Engineer: An exposed isoleucine sits amid the strands and lysines of this site on Gar1, an H/ACA RNA-protein complex protein from Sulfolobaceae.

The target sequence is: MTRSRLIELGTYEKKTLKNKYLIKANKNDYVHLNPIGKIIIDEQGKRVAKVIDVIGNINEPYILAYPLTEDEPKTKLYLEITNRESKKRRNRR

The starting nanobody is: QVKLQQSGGGLVQPGGSLRLSCAASESLDDVLKMGWYRQAPGNQRELVATIIEDGTTYYADSVKGRFTISRDNAKNTVYLQMNNLEPGDTAVYYCNLIRLWDPGNYGSYWGQGTQVTVSS

Predicted structure:
Amino acid sequence: MTRSRLIELGTYEKKTLKNKYLIKANKNDYVHLNPIGKIIIDEQGKRVAKVIDVIGNINEPYILAYPLTEDEPKTKLYLEITNRESKKRRNRR
Amino acid sequence: QVKLQQSGGGLVQPGGSLRLSCAASESLDDVLKMGWYRQAPGNQRELVATIIEDGTTYYADSVKGRFTISRDNAKNTVYLQMNNLEPGDTAVYYCNLIRLWDPGNYGSYWGQGTQVTVSS
Repeated sequence: MTRSRLIELGTYEKKTLKNKYLIKANKNDYVHLNPIGKIIIDEQGKRVAKVIDVIGNINEPYILAYPLTEDEPKTKLYLEITNRESKKRRNRR
Repeated sequence: QVKLQQSGGGLVQPGGSLRLSCAASESLDDVLKMGWYRQAPGNQRELVATIIEDGTTYYADSVKGRFTISRDNAKNTVYLQMNNLEPGDTAVYYCNLIRLWDPGNYGSYWGQGTQVTVSS
């Protein structure tokens, strides 16, 4: 049983060489949100990507994500955060 | 399963340099990201440096200009060159990589950790 919330994430920046999305994220401490595997949603509520990892730094964070769509996201993006199992929290990314 | 073997840590004086190595048991061709993290006692683990597929690098603000991440695909190895070390750099350093197996299927792998101690 999970509950979810949306956190404003940022905007699509580019596609990587291996066809992953790089998203320039608003300043936040994403590591503590346990974001890996979470879904990224556009302004229309469409699931557009799934988080692979957080890179960059706390002041200039970027999200590396697996595309769930063929077209590049065009809108502001949101991270869907759900309550996590204790085991997944111990897995520290 | 990818195995990561770290080396290169140790004790160094302030202002000194170390190079950490992280050798992967498999080719880096399918690696989406490699990174270095560190954790000092009593602190949360922090991301230090990242290199992604196209060679683009990212650094924590506290290490910019002093640390350089690089990779050697021929040796399946990622390095962290640490210059002008400060006591605040003292920590256990961990390498990590994210490898793609299939579309939508990837794994995260961690090295064993290596202690870096900056002390006079």

How do they meet?

Analyst: Every structure and binding outcome here is computed, and none is measured. Numbering runs sequentially along each chain, with no antibody scheme. That isoleucine, target I55, lies against binder L47, T50 and Y58. The binder's CDR2 loop also reaches target K14 through K18, while CDR3 covers target K20, I52 and Y66.

Engineer: Could Y58L, Y59S and P103L cost the binder some of its grip?

Analyst: Yes, the predicted grip loosens sharply. Originally, binder Y58 rests on target I55, G56 and Y62, Y59 makes a backbone hydrogen bond to target N57, and P103 grazes target Y66. The variant has no reliable pose, so blaming the lost aromatic rings is only an inference.

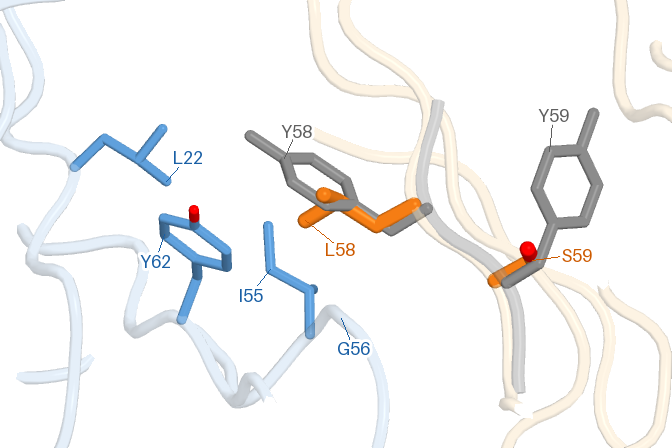
Y58L and Y59S near target L22, I55, G56 and Y62, with old side chains gray, new ones orange and target residues blue. In every panel, a dashed line is a polar contact in that particular model; some don't hold up in repeat predictions, and the text doesn't count them.

Engineer: Suppose Y59V and S108D are present instead. Is this a poorer binder?

Analyst: Yes, it is predicted to be poorer, so the start remains the running best. Binder S108, in CDR3, only brushes target R93. Valine could in principle keep the backbone bond from Y59 to target N57, but no dependable pose emerges, and the contacts don't explain why.

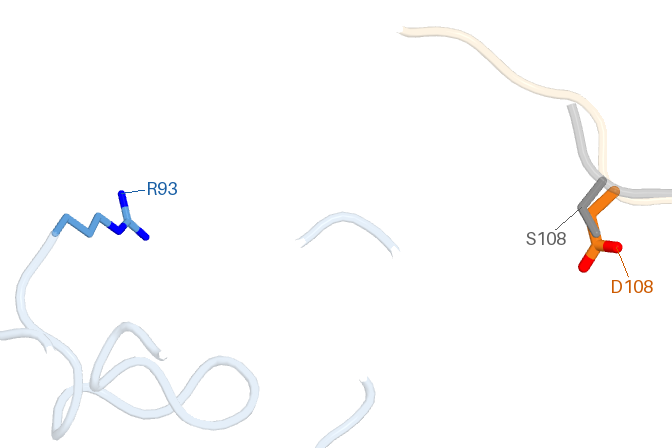
S108D beside target R93.

Engineer: Tell me whether E53D with I98L affects binding.

Analyst: It seems to: predicted binding improves, and this becomes the running best. Binder D53 keeps the hydrogen bonds to target T16 and the backbone of L17 and K18, and now nestles against all three. Binder L98 adds target D53 to its contact with target I52. Elsewhere, binder T56 and P103 gain contacts with target K14 and Y66 respectively, while binder G104 and Y106 lose hydrogen bonds. The shorter acid may fit the target loop more snugly, though either mutation could be responsible.

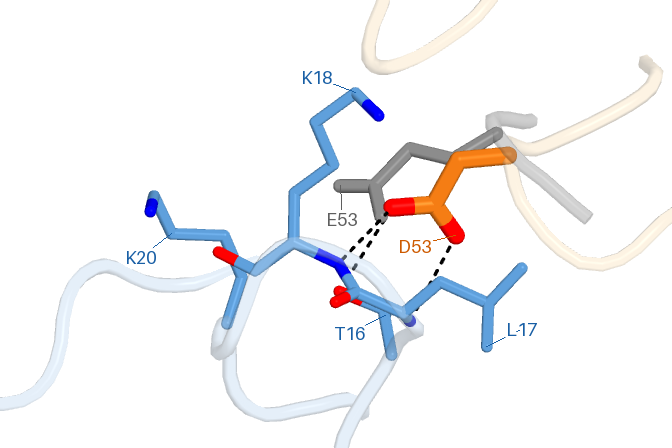
E53D beside target T16, L17, K18 and K20.

Engineer: What would you expect from Y58W?

Analyst: Expect roughly unchanged binding. Tryptophan keeps the contacts with target I55, G56 and Y62 and reaches L22, while binder P103 slips off target Y66. The patch apparently accepts a larger aromatic ring without rewarding it, so Y58 stays.

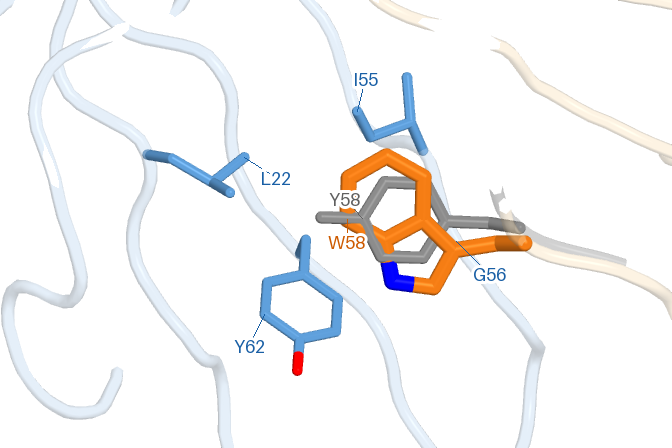
Y58W against target L22, I55, G56 and Y62.

Engineer: Could T56S, L100I and G104E loosen the binder's hold?

Analyst: No, the modelled hold tightens, and all three carry forward. Binder S56 keeps the hydrogen bond to target K14. I100 settles against target K20 and I52, where leucine only skims K20. E104 trades glycine's faint touch on target Y66 for a salt bridge to target K50. These gains plausibly outweigh binder Y58 leaving target G56 and binder Y106 leaving target I52, but no mutation earns the credit alone.

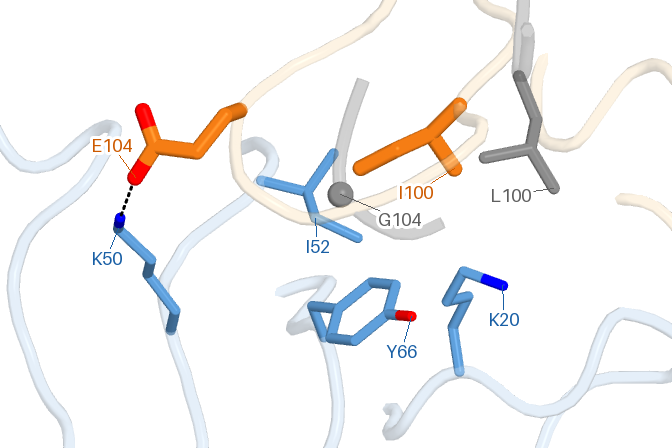
L100I and G104E with target K20, K50, I52 and Y66.

Engineer: Suppose it also carries D29E, D53N and D54R. Does it bind less well?

Analyst: Yes, far less well by prediction, with no settled pose. In the running best, binder D29 has a backbone hydrogen bond to target K18, D53 holds the target's T16 to K18 stretch, and D54 pairs with target K14. Neutralizing one acid and reversing another's charge probably suits these lysines badly.

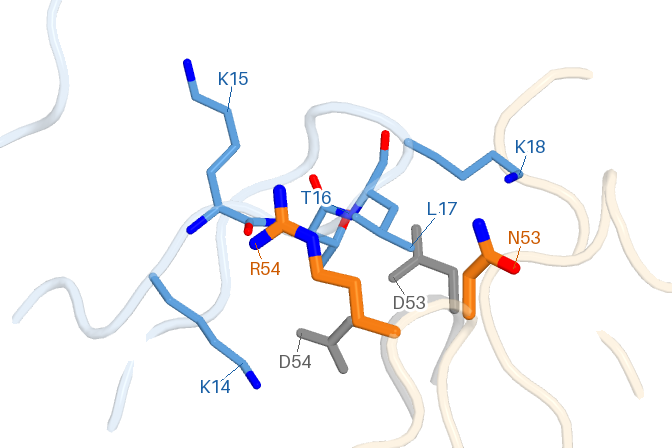
D53N and D54R laid onto the earlier pose, beside target K14 through K18.

Engineer: Do I52Y, D53M and P103F affect how it binds?

Analyst: They seem to: computed binding weakens greatly, and the pose is uncertain. Binder I52 lightly touches target K14, T16, I55 and L64, and P103 lies on target K50 and Y66. Aromatic rings may crowd both spots, and methionine cannot supply the side-chain hydrogen bonds of binder D53.

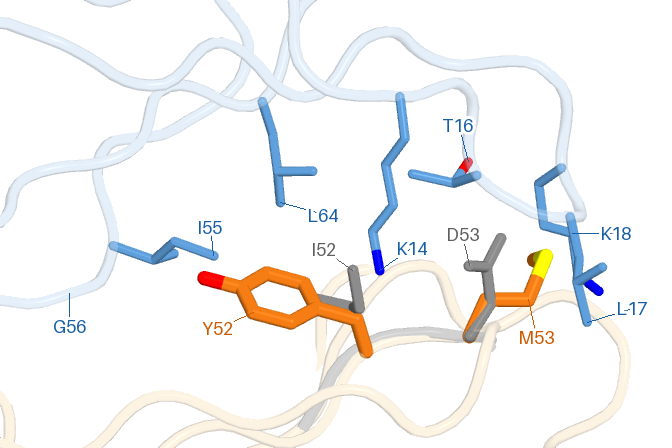
D53M and I52Y overlaid on the earlier pose, near target K14, T16, L17, K18, I55 and L64.

Engineer: What should I expect from I52F, Y59Q and L98I?

Analyst: Expect much weaker binding, likely, with no trustworthy pose. Binder position 52 again receives a ring, Y59 changes beside target N57, and L98, which lies on target I52 and D53, reverts to isoleucine. Crowding is possible, but the effects can't be separated.

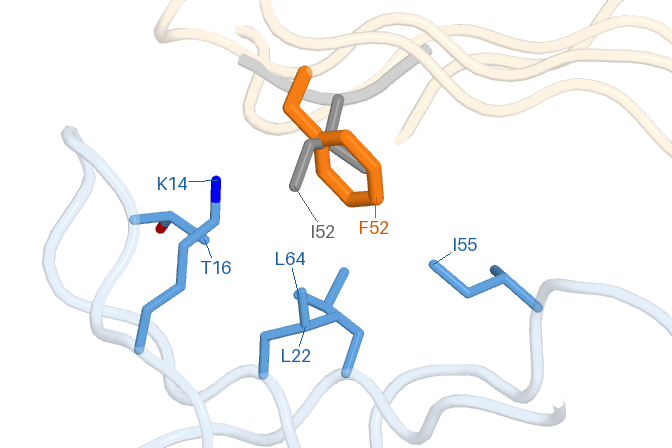
I52F among target K14, T16, L22, I55 and L64.

Engineer: Could Y58R, L98F and D102E cost it some grip?

Analyst: Yes, a great deal of its predicted grip, and no clear pose remains. Arginine puts a charge where binder Y58 covers target I55 and Y62. Phenylalanine adds bulk by target I52 and D53, and glutamate lengthens a side chain resting on target Y66. Any of these might spoil the fit.

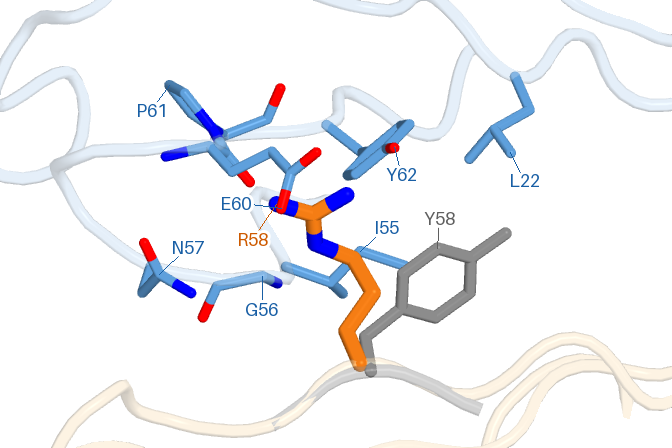
Y58R placed on the earlier pose, near target L22, I55, E60 and Y62.

Engineer: Suppose D30T and D53W are present. Is the binder poorer?

Analyst: Yes, far poorer in the prediction, which cannot place it reliably. Binder D30, in CDR1, hardly reaches target K18, whereas D53 is closely bonded to the target loop. That makes the bulky tryptophan the likelier culprit, though the pair doesn't prove it.

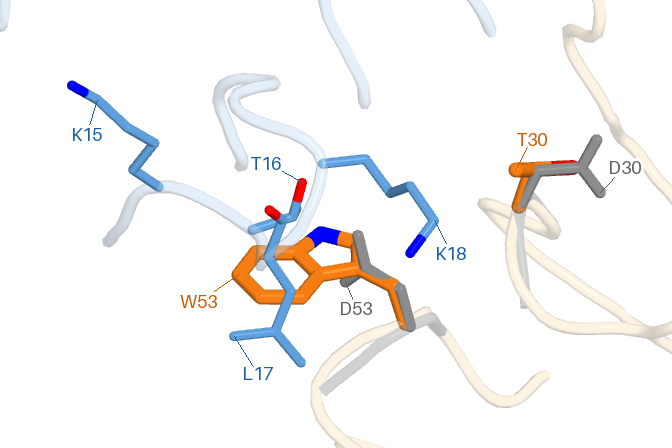
D53W and D30T laid onto the earlier pose, beside target K15 through K18.

Engineer: Tell me whether D54E with Y59I makes a difference.

Analyst: It seems to: modelled binding falls steeply, leaving no firm pose. Binder D54 forms a salt bridge with target K14 and leans on L17, and glutamate keeps that charge but alters the reach. Y59 is also replaced again. Its ring may support CDR2 near target N57, although no variant isolates it.

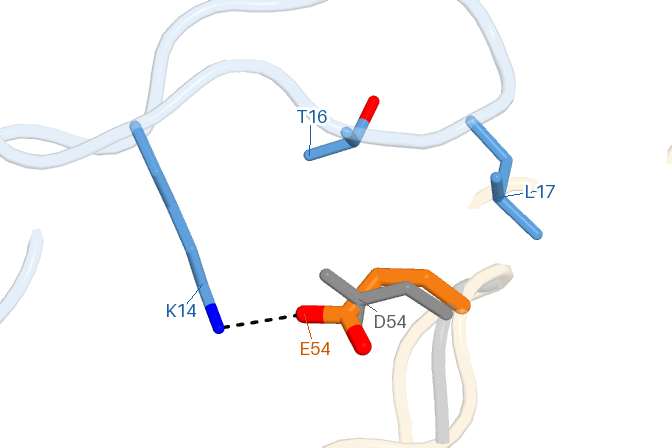
D54E beside target K14, T16 and L17.

Engineer: What would you expect from I52T alone?

Analyst: Expect far weaker binding, with no convincing pose. Binder I52 makes only glancing contact with target K14, T16, I55 and L64, so its contacts understate its role. Threonine is smaller and more polar, and the variants with aromatic rings here also fare badly. I infer that a medium-sized hydrophobic side chain helps shape CDR2.

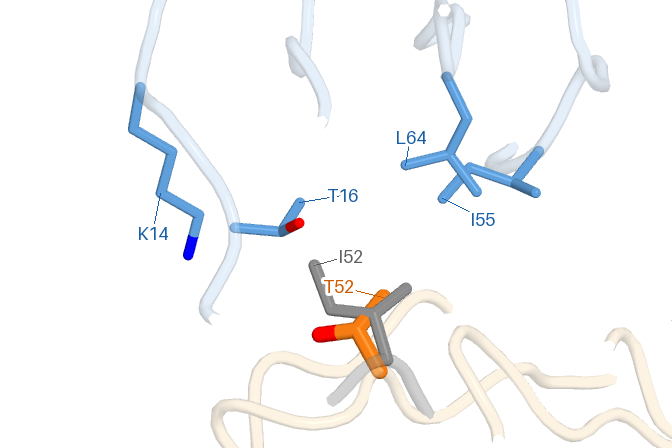
I52T overlaid on the earlier pose, among target K14, T16, I55 and L64.

Engineer: Could D53E on its own weaken the grip?

Analyst: Yes, the predicted grip loosens greatly. Glutamate still hydrogen-bonds to target T16 and the L17 and K18 backbone. However, binder L32, K33 and I100 lose their packing against target T16, L64 and K20 respectively. The extra methylene may force the binder to shift to keep those bonds. This isolates a preference for aspartate in the running best.

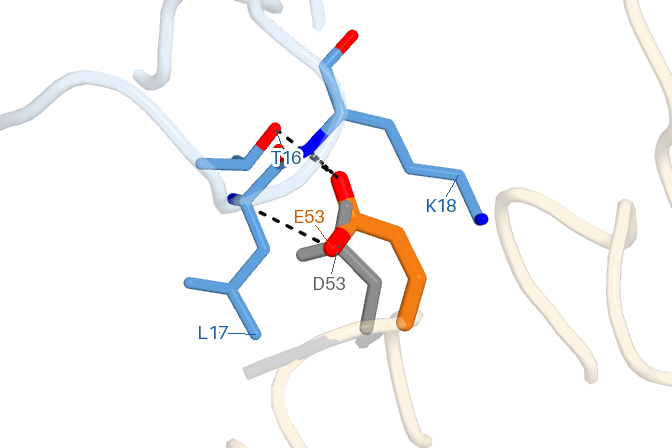
D53E beside target T16, L17 and K18.

Engineer: Suppose it has D54G and S56Y. Does it become a poorer binder?

Analyst: Yes, a much poorer one as modelled, with its pose unresolved. Binder D54 and S56 both engage target K14, by a salt bridge and a hydrogen bond. Glycine removes the charge and the packing against target L17, while tyrosine may be too long to replace serine.

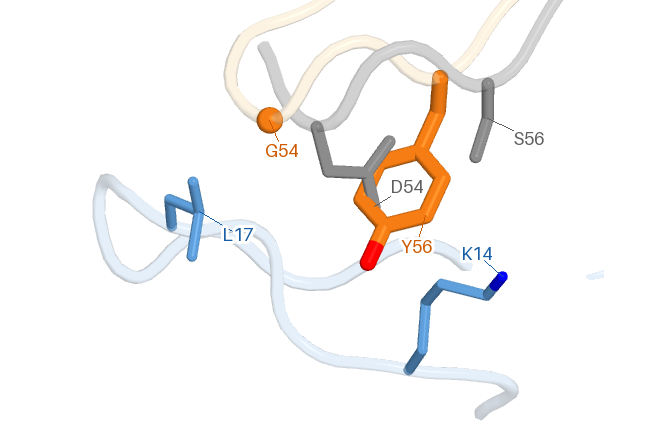
D54G and S56Y near target K14 and L17.

Engineer: Does D53Q with P103L affect binding?

Analyst: It appears to: predicted binding drops sharply, and no pose is credible. At the target's T16 to K18 stretch, glutamine has glutamate's length without its charge. Leucine replaces a rigid proline lying on target K50 and Y66. Both could contribute.

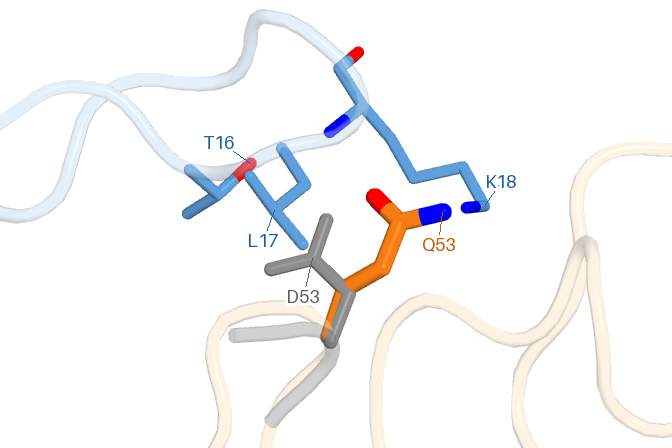
D53Q placed on the earlier pose, beside target T16, L17 and K18.

Engineer: What do you expect if L32Q, T50V and Y58A are applied?

Analyst: Expect much weaker binding, probably, without a well-defined pose. Binder L32 sits against target T16, K20, I52 and L64, while T50 and Y58 meet target I55. Making the leucine polar and removing the ring plausibly strips away hydrophobic packing. Valine's share is unknown.

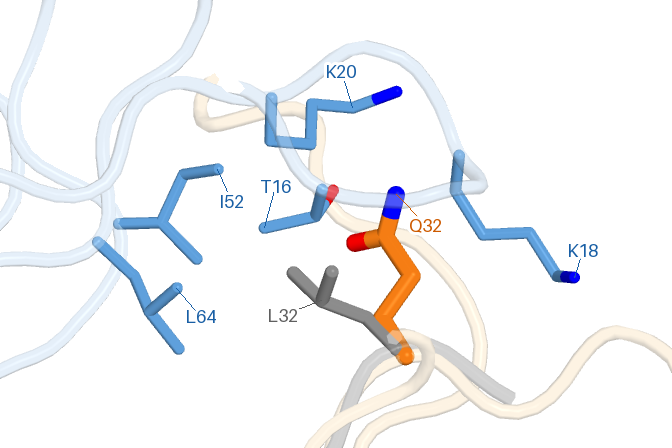
L32Q laid onto the earlier pose, among target T16, K18, K20, I52 and L64.

Engineer: Could G107P cost the binder some of its hold?

Analyst: No, the computed hold tightens, and the mutation is kept. Neither glycine nor proline at this CDR3 position touches the target steadily. Yet neighboring Y106 now hydrogen-bonds to and lies against target K20, and binder I100 gains target K18 while leaving target I52. Binder L32 loses target T16, and K33 loses target L64. Proline restricts the backbone, so it may steady the loop in a useful shape.

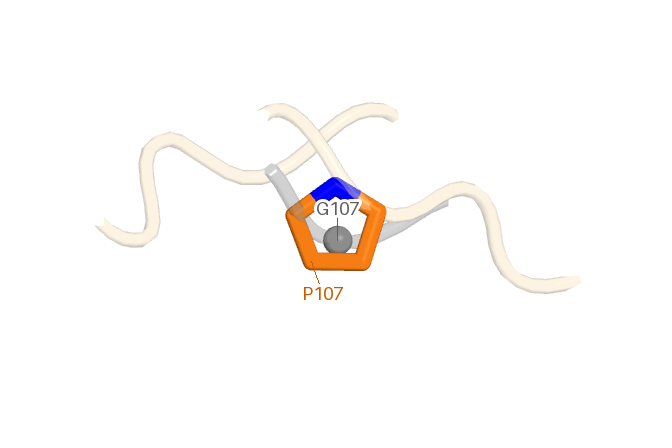
G107P, with no target residue close enough to be drawn.

Engineer: Which design is best overall?

Analyst: The one carrying E53D, T56S, I98L, L100I, G104E and G107P. It is predicted to bind far better than the start, with a confidently modelled interface.

Its sequence is: QVKLQQSGGGLVQPGGSLRLSCAASESLDDVLKMGWYRQAPGNQRELVATIIDDGSTYYADSVKGRFTISRDNAKNTVYLQMNNLEPGDTAVYYCNLLRIWDPENYPSYWGQGTQVTVSS

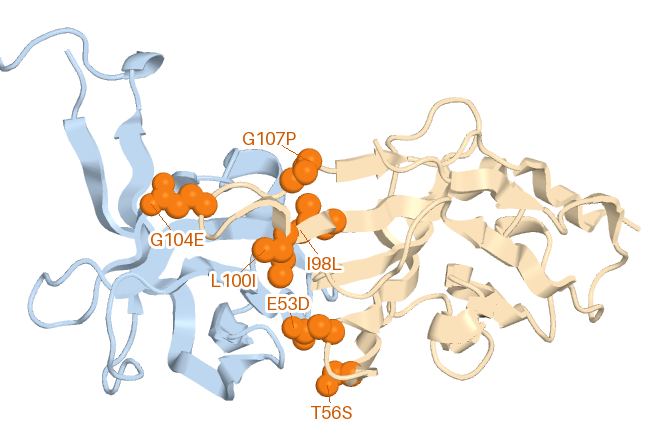
The whole final complex, with the target pale blue, the binder pale orange and side chains that differ from the start as orange spheres.

Engineer: What does this target want from a binder?

Analyst: The predictions favor a compact, acidic CDR2. The clearest evidence is for aspartate at binder position 53, bonding to target T16 and the L17 and K18 backbone, and for isoleucine at binder position 52. Binder D54 and a small hydroxyl side chain at 56 hold target K14. Tyrosine or tryptophan at 58 covers target I55 and Y62, with binder L47 and T50 also on I55. Binder Y59, D61 and K64 add polar contacts along target N57, N59 and E60.

In CDR1, the favored design has hydrophobic L32 on target K20, I52 and L64, and K33 paired with target D53. In CDR3, proline at 107 helps, apparently indirectly, while L98, I100 and Y106 meet target D53, K18 and K20 respectively. Binder E104 ends up against target Y66, so its earlier salt bridge seems dispensable.

The predictions argue against lengthening binder D53 or putting threonine at binder 52. Less certainly, because those mutations come in groups, they also disfavor aromatic bulk at 52, removing the acids at 53 and 54, making 32 polar, and giving up the rings at 58 and 59.